Designing a minibinder for a Chloroflexota UPF0102 protein

An exposed strand beside a helix poses a mixed chemical problem: backbone groups need hydrogen-bond partners, nonpolar side chains need cover, and nearby arginines need water or a countercharge. Such a site on the UPF0102 protein H0T73_09090, from Chloroflexota, was the target of a 64-residue minibinder. Nothing was assayed; all structures and effects on binding were computed.

Target sequence, possibly one domain of the protein: MGRRDLHARGNRGELWAARALRAAGYRILARRWRIPGGEIDLIAEDGDGYAFVEVKTRQDHRFGSPEAAVGRRKLARLHRAAEQWLADEVGDAPVAWRVDVVAVEMDAHQGALPRRITIFRYFEV

Starting binder: MTPTERIPIEFVIGDTSTIRVGIQPGDDDRPAIGVAELPADPTDEDIDRQMREAVAEARRRAAQ

The predicted pose of the binder on its target:
Amino acid sequence: MGRRDLHARGNRGELWAARALRAAGYRILARRWRIPGGEIDLIAEDGDGYAFVEVKTRQDHRFGSPEAAVGRRKLARLHRAAEQWLADEVGDAPVAWRVDVVAVEMDAHQGALPRRITIFRYFEV
Amino acid sequence: MTPTERIPIEFVIGDTSTIRVGIQPGDDDRPAIGVAELPADPTDEDIDRQMREAVAEARRRAAQ
């Protein structure tokens, strides 16, 4: 259940995550891809294969690390969606794929700019 | 496999003038750092270009 603040912050965080991924050499293939029982914030690829990306956004004053907030149920939903996307777009061929997490730390005092963006590659594959 | 300690790529966007990118090269306990400057009042294109430049520099240093 989201508030309007959280929704607006999520949009900026996802936008910044996509920018950071592109700067790091990823190509974004899809955004907010959903199926029944599953969803993926960003789908991308780089030289190592496909990355199914969860984006976590927070203010500096929130508790816990962003990557620690990716729970077992959310990972299961992401994996279900990833399997379906691979079946739809790639078929049966074996391909390299992984889960990445992008943590975006926004700073209310810096306006639209984030304070820090961290790409965690190979998160709990 | 549990890759939580894999090498992250960390962008630190400073107060007004620089983007710093850190990449941990393997077992080295120092990150390789790339830095790029932002102009005053940067456009989206400025930011995107300088993020790429900082990553490229960090990668060059990490490969040494």

At the start, the binder's first strand paired with the target strand from R115 to I119, while its helix lay against the target helix from W16 to A24. A script chose the mutations, all in the binder, and each candidate was built from and compared with the best design so far.

Candidate 1 combined V12K and M51F. V12, on the first strand, grazed target R115 and R116, and the helix residue M51 rested against target A20. The variant was predicted to bind far more weakly and was dropped. No reliable bound structure emerged. Lysine may have been repelled by the arginines, or the rigid ring may have crowded the helices, but the two effects could not be separated.

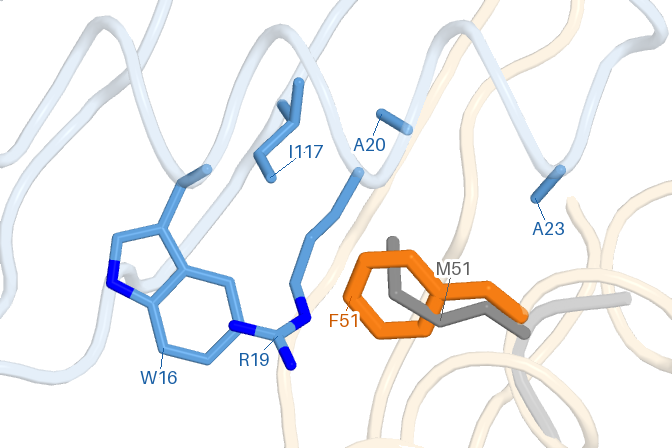
M51F near target W16, R19, A20, A23 and I117, with the old side chain gray, the new one orange and target residues blue. Each close-up shows one of several predicted models, with close polar atoms joined by dashes; the description keeps to bonds found in a majority of the models.

Candidate 2 carried V55L, at a helix position in faint contact with target A23 and A24. Given this mutation, the model expected greatly diminished binding, and valine stayed. Leucine pressed against target A24, while binder D44 lost its backbone hydrogen bond to target R19. The extra bulk may have nudged the helix out of place.

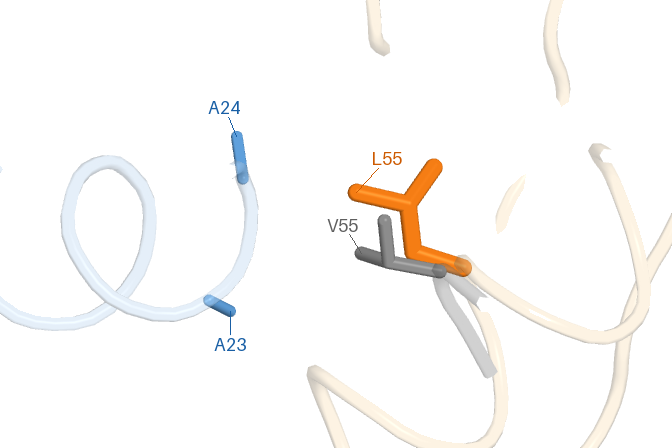
V55L beside target A23 and A24.

Candidate 3 carried R20V, on the second strand, where arginine had no lasting contact with the target. Predicted affinity stayed flat, and the mutation was not kept. Valine also stood clear of the interface, which probably explained the indifference.

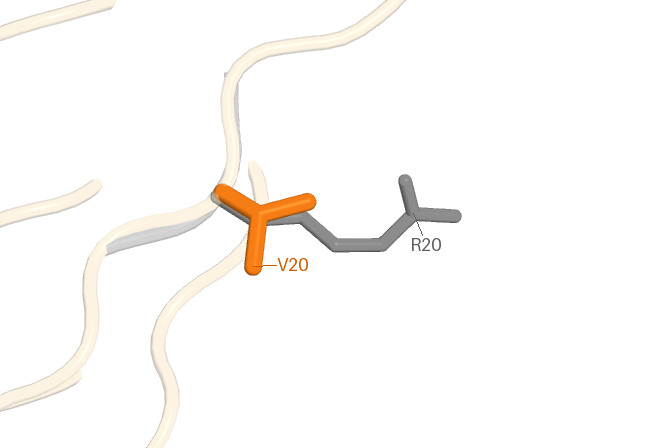
R20V, with no target residue close enough to draw.

Candidate 4 carried D48E, lengthening a helix side chain that formed a salt bridge with target R19. The computed effect on binding was favorable, and this became the best design so far. Glutamate lay along target R19 and bridged to both R19 and R22. Binder D44 gave up R19 and settled against target W16. The added methylene probably let one carboxylate reach two arginines in this pose.

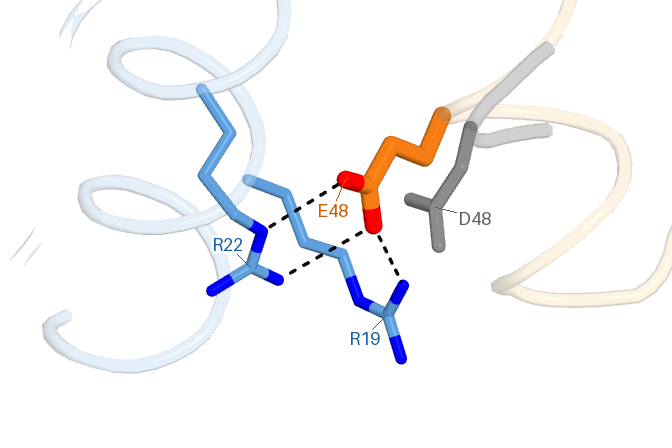
D48E with target R19 and R22.

Candidate 5 carried E10H, removing a first-strand acid that leaned on target R116 and formed a salt bridge with it. The variant and the best design so far were predicted to bind about equally, so glutamate stayed. Histidine instead touched and hydrogen-bonded to target T118, and binder F11 gained contact with target I119, perhaps offsetting the lost charge pair.

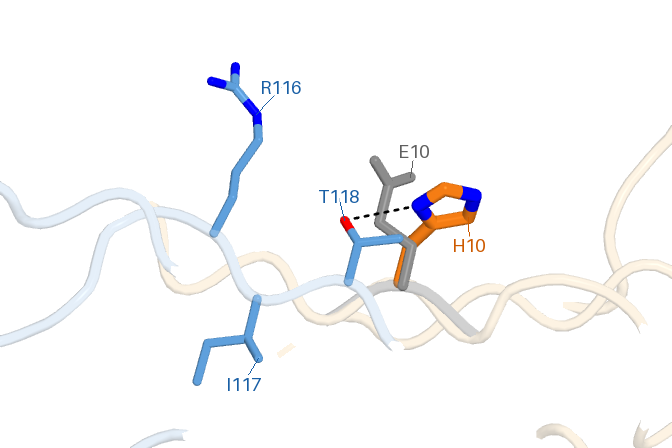
E10H beside target R116, I117 and T118.

Candidate 6 carried T2N, in the N-terminal loop, where threonine had no regular target partner. The model expected essentially unaltered binding, and the mutation was set aside. Asparagine found no partner either, so one small polar residue probably served like the other.

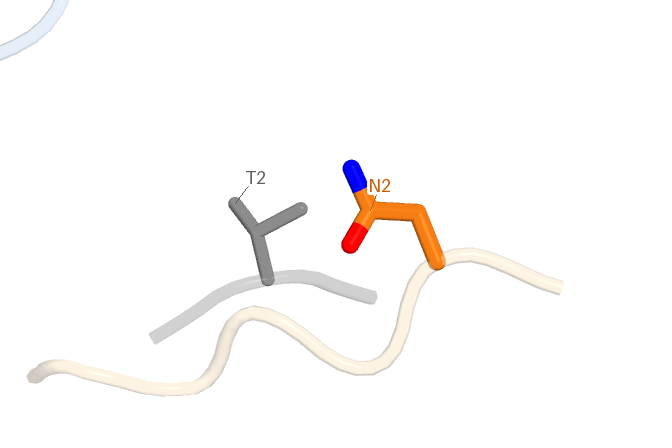
T2N, with the old binder laid onto the new pose and no target residue near enough to draw.

Candidate 7 carried P8V, replacing a first-strand proline that rested on target F120. Predicted affinity went up, making this the best design so far. Valine lay against target R116, and the strand pairing slid by two residues: binder I7 replaced I9 opposite target I119. Binder E5 added backbone pairing with target R121, binder R6 covered target F120, and binder F11 left target A20 and A23. Proline lacks a backbone NH and fits strands poorly, so its removal plausibly allowed the new pairing.

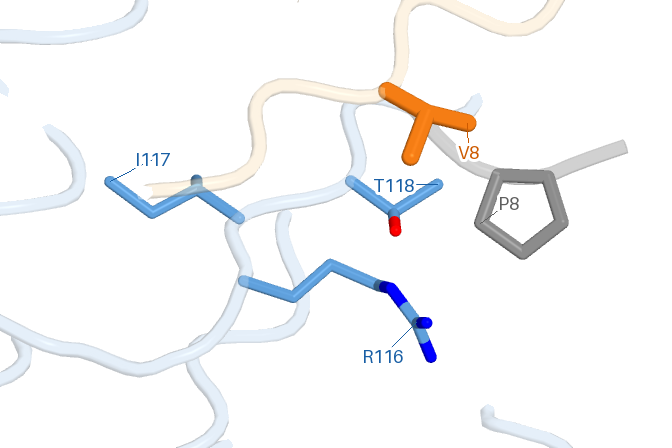
P8V near target R116, I117 and T118, with the old binder laid onto the new pose.

Candidate 8 carried M51S, shortening a helix side chain that now covered target A20 and A23. The computed effect was neutral, and methionine stayed. Serine only brushed target A23, and binder E48 no longer lay along target R22. However, binder I47 reached target L113 and binder V55 reached target A23, so these neighbors may have compensated.

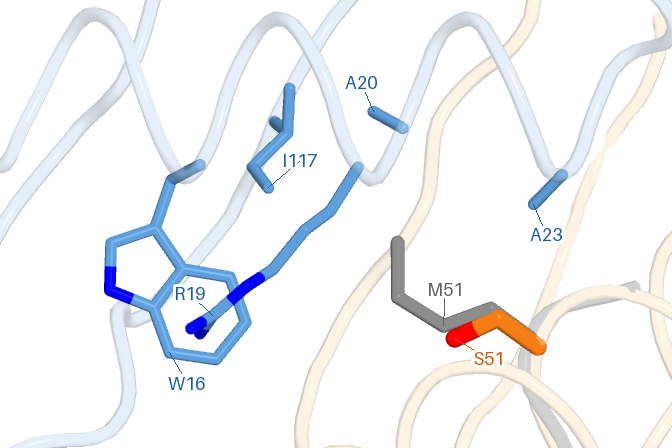
M51S among target W16, R19, A20, A23 and I117.

Candidate 9 combined T4A and D44S. The loop residue T4 lay against target Y122, and D44, on the helix, again had contact and a salt bridge with target R19. Predicted binding matched the best design so far, and neither mutation was kept. Alanine merely skimmed target R121 and Y122, and serine skimmed R19, suggesting that both original contacts were dispensable.

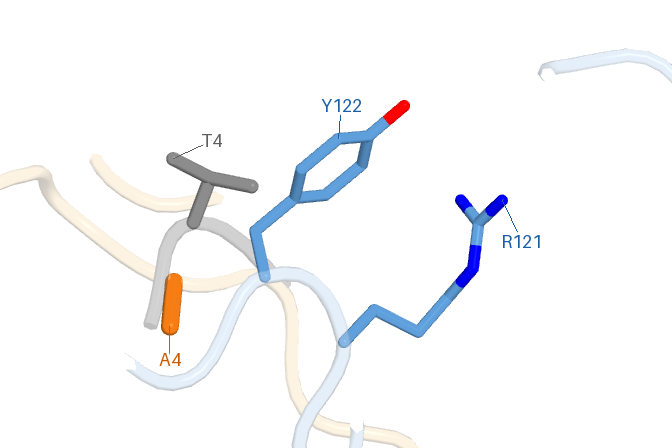
T4A beside target R121 and Y122.

Candidate 10 carried V8R, at the strand position touching target R116. The model expected about the same binding, so valine stayed. Arginine preserved the contact, though it brought two positive charges together. Its tolerance suggested that being rid of proline mattered more here than any particular side chain.

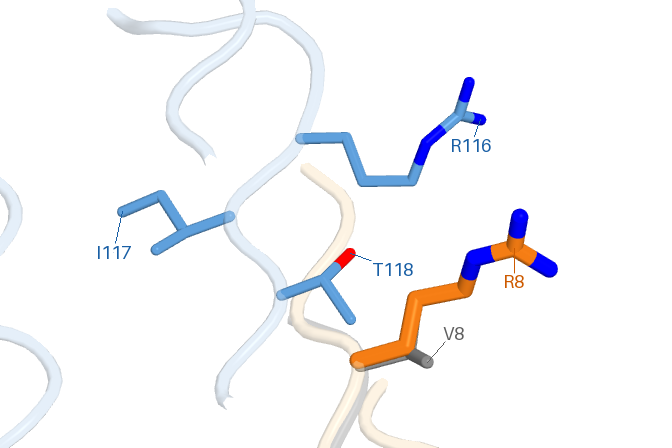
V8R beside target R116, I117 and T118.

Candidate 11 combined P25I and E48D. P25, on the second strand, had no persistent target contact, while E48 touched target R22 and formed a salt bridge with it. Predicted affinity rose, and both mutations entered the best design so far. Isoleucine stayed off the interface, and aspartate paired with target R19. Binder T2 reached target Y122, T4 hydrogen-bonded to that residue's backbone, and D44 regained its backbone bond to target R19, while binder M51 left target A20. Isoleucine may have steadied the binder's sheet, or the shorter acid may have suited the shifted pose; neither was tested alone in this background.

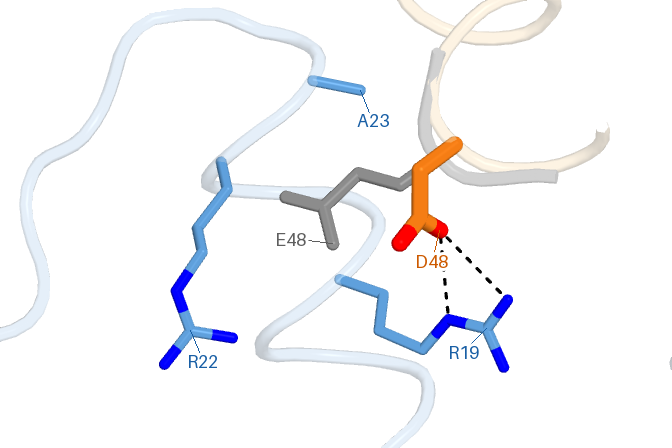
E48D with target R19, R22 and A23.

Candidate 12 carried F11Y. This strand phenylalanine nestled among target W16, L113, P114 and I117 and paired its backbone with target R115. The computed effect was neutral, and phenylalanine stayed. Tyrosine lost target L113 but kept the rest and added a backbone hydrogen bond to target Q110, while binder M51 reached target A23. The shared aromatic ring probably did most of the work.

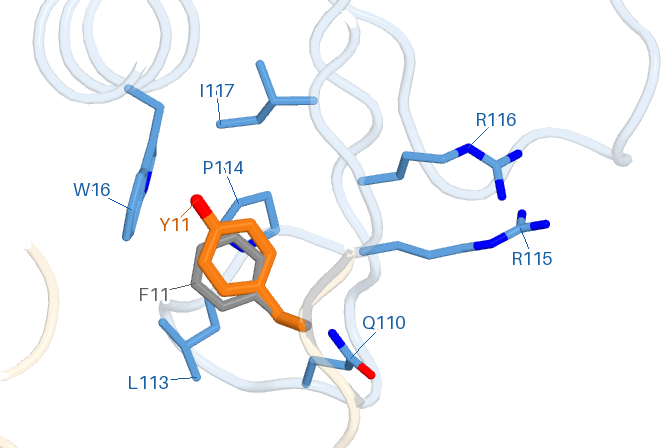
F11Y among target W16, Q110, L113, P114 and I117.

Candidate 13 combined T4S and D44S. T4 touched target F120 and Y122 and bonded to the Y122 backbone; D44 held target R19 through close contact, a salt bridge and a backbone hydrogen bond. The variant was predicted to bind about as well and was not adopted. Binder S4 only grazed target R121 and Y122, but S44 hydrogen-bonded to target R19 through both backbone and side chain, and binder R6 reached target T118. Again, the charge at position 44 seemed optional.

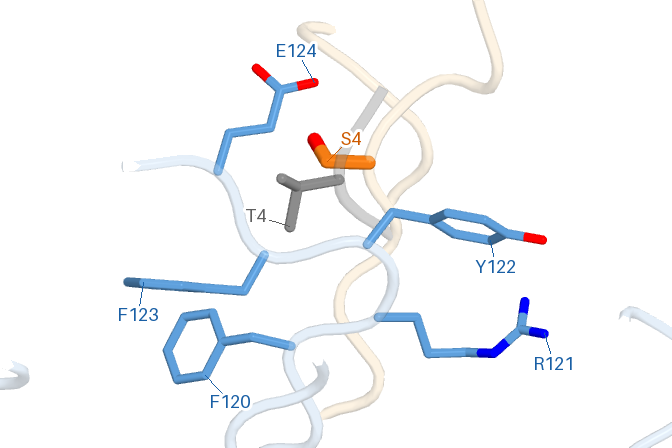
T4S near target F120, R121 and Y122.

Candidate 14 carried R52Y, at a helix position resting on target A23. The model expected little change in binding, and arginine stayed. Tyrosine made the same contact, probably because either a ring or arginine's carbon chain could cover an alanine methyl group.

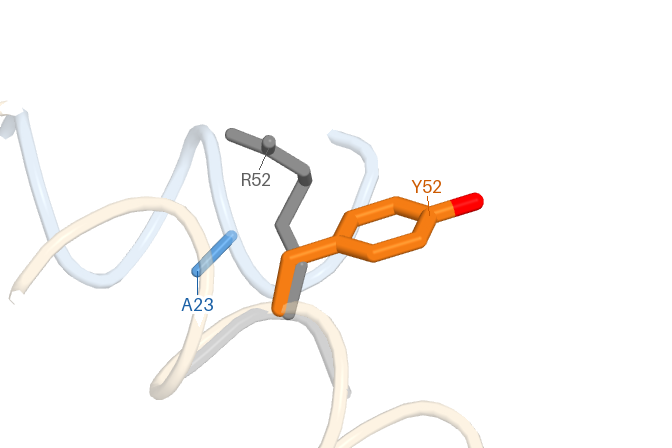
R52Y beside target A23.

Candidate 15 combined E5Y and E10D on the first strand. E5 and E10 lay against target R121 and R116, respectively, each forming a salt bridge, and E5 also paired backbones with R121. Predicted affinity was level, so both glutamates stayed. Tyrosine kept the contact and backbone pairing, while aspartate kept only its salt bridge. Binder M1 took over target Y122 as T2 and T4 lost contacts, and binder F11 gained a backbone bond to target Q110. At position 5, the backbone seemed to matter more than the charge.

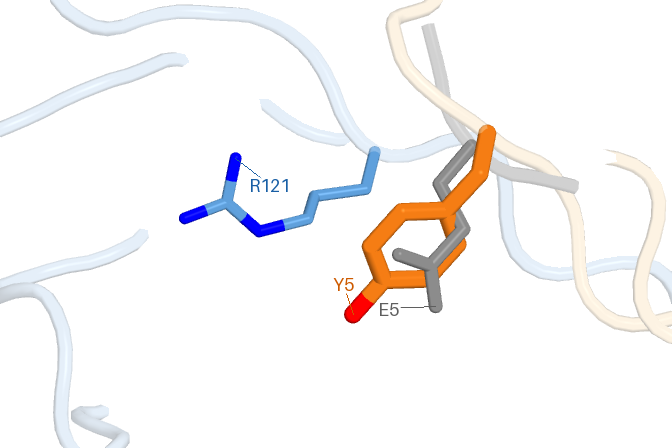
E5Y beside target R121.

Candidate 16 carried T2P, where the loop threonine now touched target Y122. The computed effect on binding was neutral, and threonine stayed. Proline lay against the same tyrosine, probably tolerated because this position was outside the paired strand.

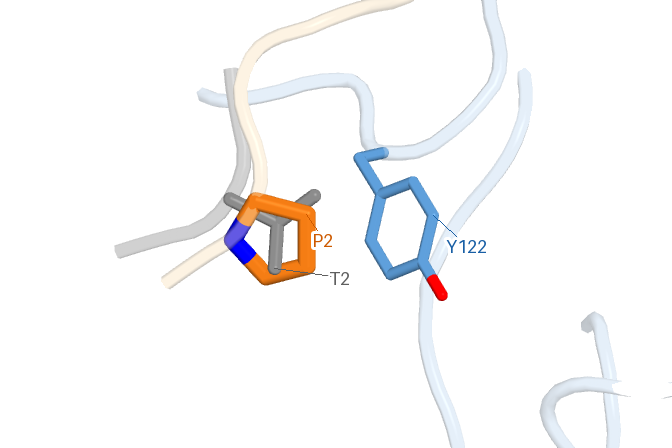
T2P beside target Y122.

Candidate 17 combined P3A and F11Y. The loop residue P3 brushed target R121 and Y122, and F11 sat among target W16, L113, P114 and I117. Predicted binding was about equal to the best design so far, and neither mutation was kept. Alanine reached target F120, and tyrosine behaved as in candidate 12. Binder M1 met target F123, while binder T2 and T4 traded their earlier contacts for backbone bonds with target E124 and R121. The N-terminus apparently had several comparable arrangements.

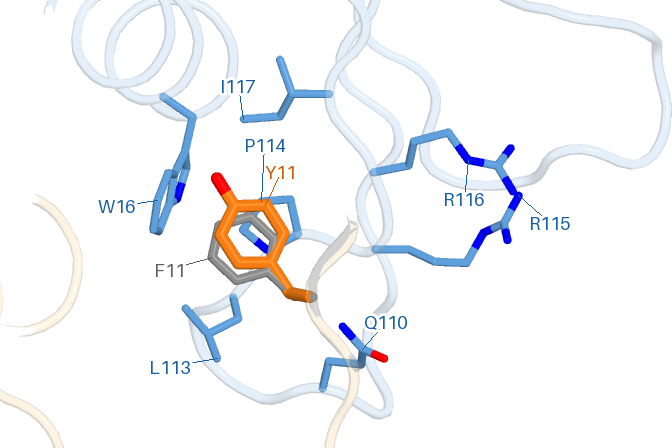
F11Y near target W16, Q110, L113, P114 and I117.

Candidate 18 carried I13E, in the loop after the first strand, where isoleucine leaned on target Q110. The model expected unaltered binding, and isoleucine stayed. Glutamate scarcely reached Q110, suggesting that this peripheral contact contributed little.

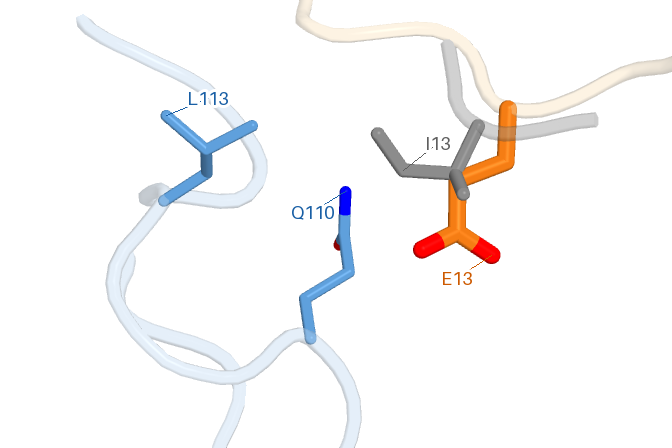
I13E near target Q110 and L113.

Candidate 19 carried I9L. This strand isoleucine touched target A20 and paired its backbone with target I117. Predicted affinity held steady, and the mutation was not adopted. Leucine kept the pairing but moved its side chain onto target I117, and binder M51 reached target W16. Either isomer seemed able to fill this nonpolar space.

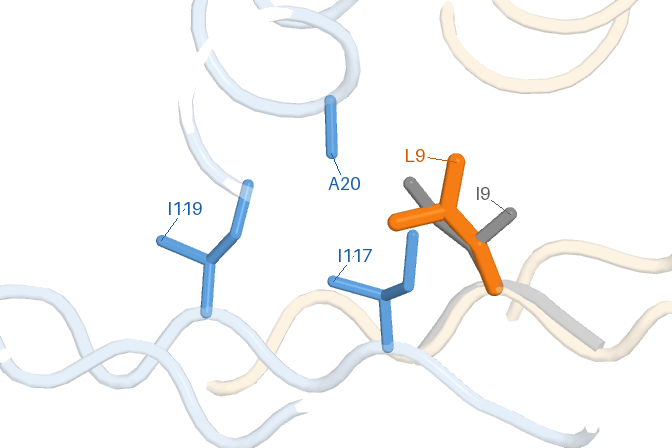
I9L among target A20, I117 and I119.

The best design overall was candidate 11. With aspartate restored at position 48, it differed from the start only by P8V and P25I. It was predicted to bind far better than the starting design, with a confidently modelled interface.

Final binder: MTPTERIVIEFVIGDTSTIRVGIQIGDDDRPAIGVAELPADPTDEDIDRQMREAVAEARRRAAQ

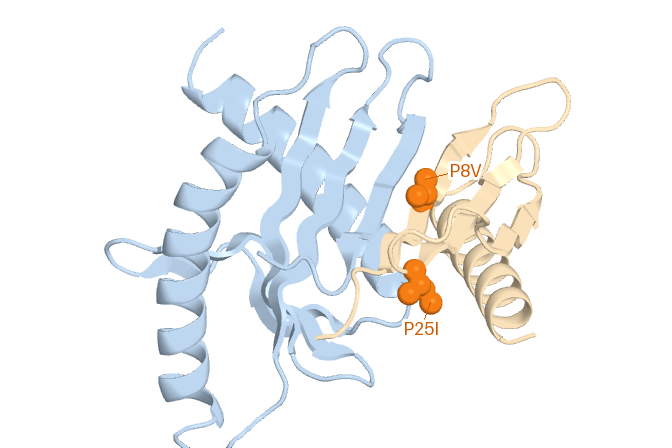
The final complex, with the target pale blue, the binder pale orange and side chains that differ from the start as orange spheres.

The predictions favor a binder that extends the target's sheet, with binder positions 5, 7, 9 and 11 pairing backbones with target R121, I119, I117 and R115. They favor a residue other than proline at position 8, an aliphatic side chain at 9, and an aromatic ring at 11 against target W16, P114 and I117. On the binder helix, the preferred designs placed an acid at 48 toward target R19 or R22, with the better length possibly depending on the pose. Binder I47 covered target W16 and L113, and R59 bonded to the backbone of target A24, though neither was varied. The N-terminal loop and the salt bridges from positions 5, 10 and 44 tolerated substitution. The predictions argue against enlarging V55 to leucine opposite target A24 and against combining V12K with M51F, both seen only before the strand shifted.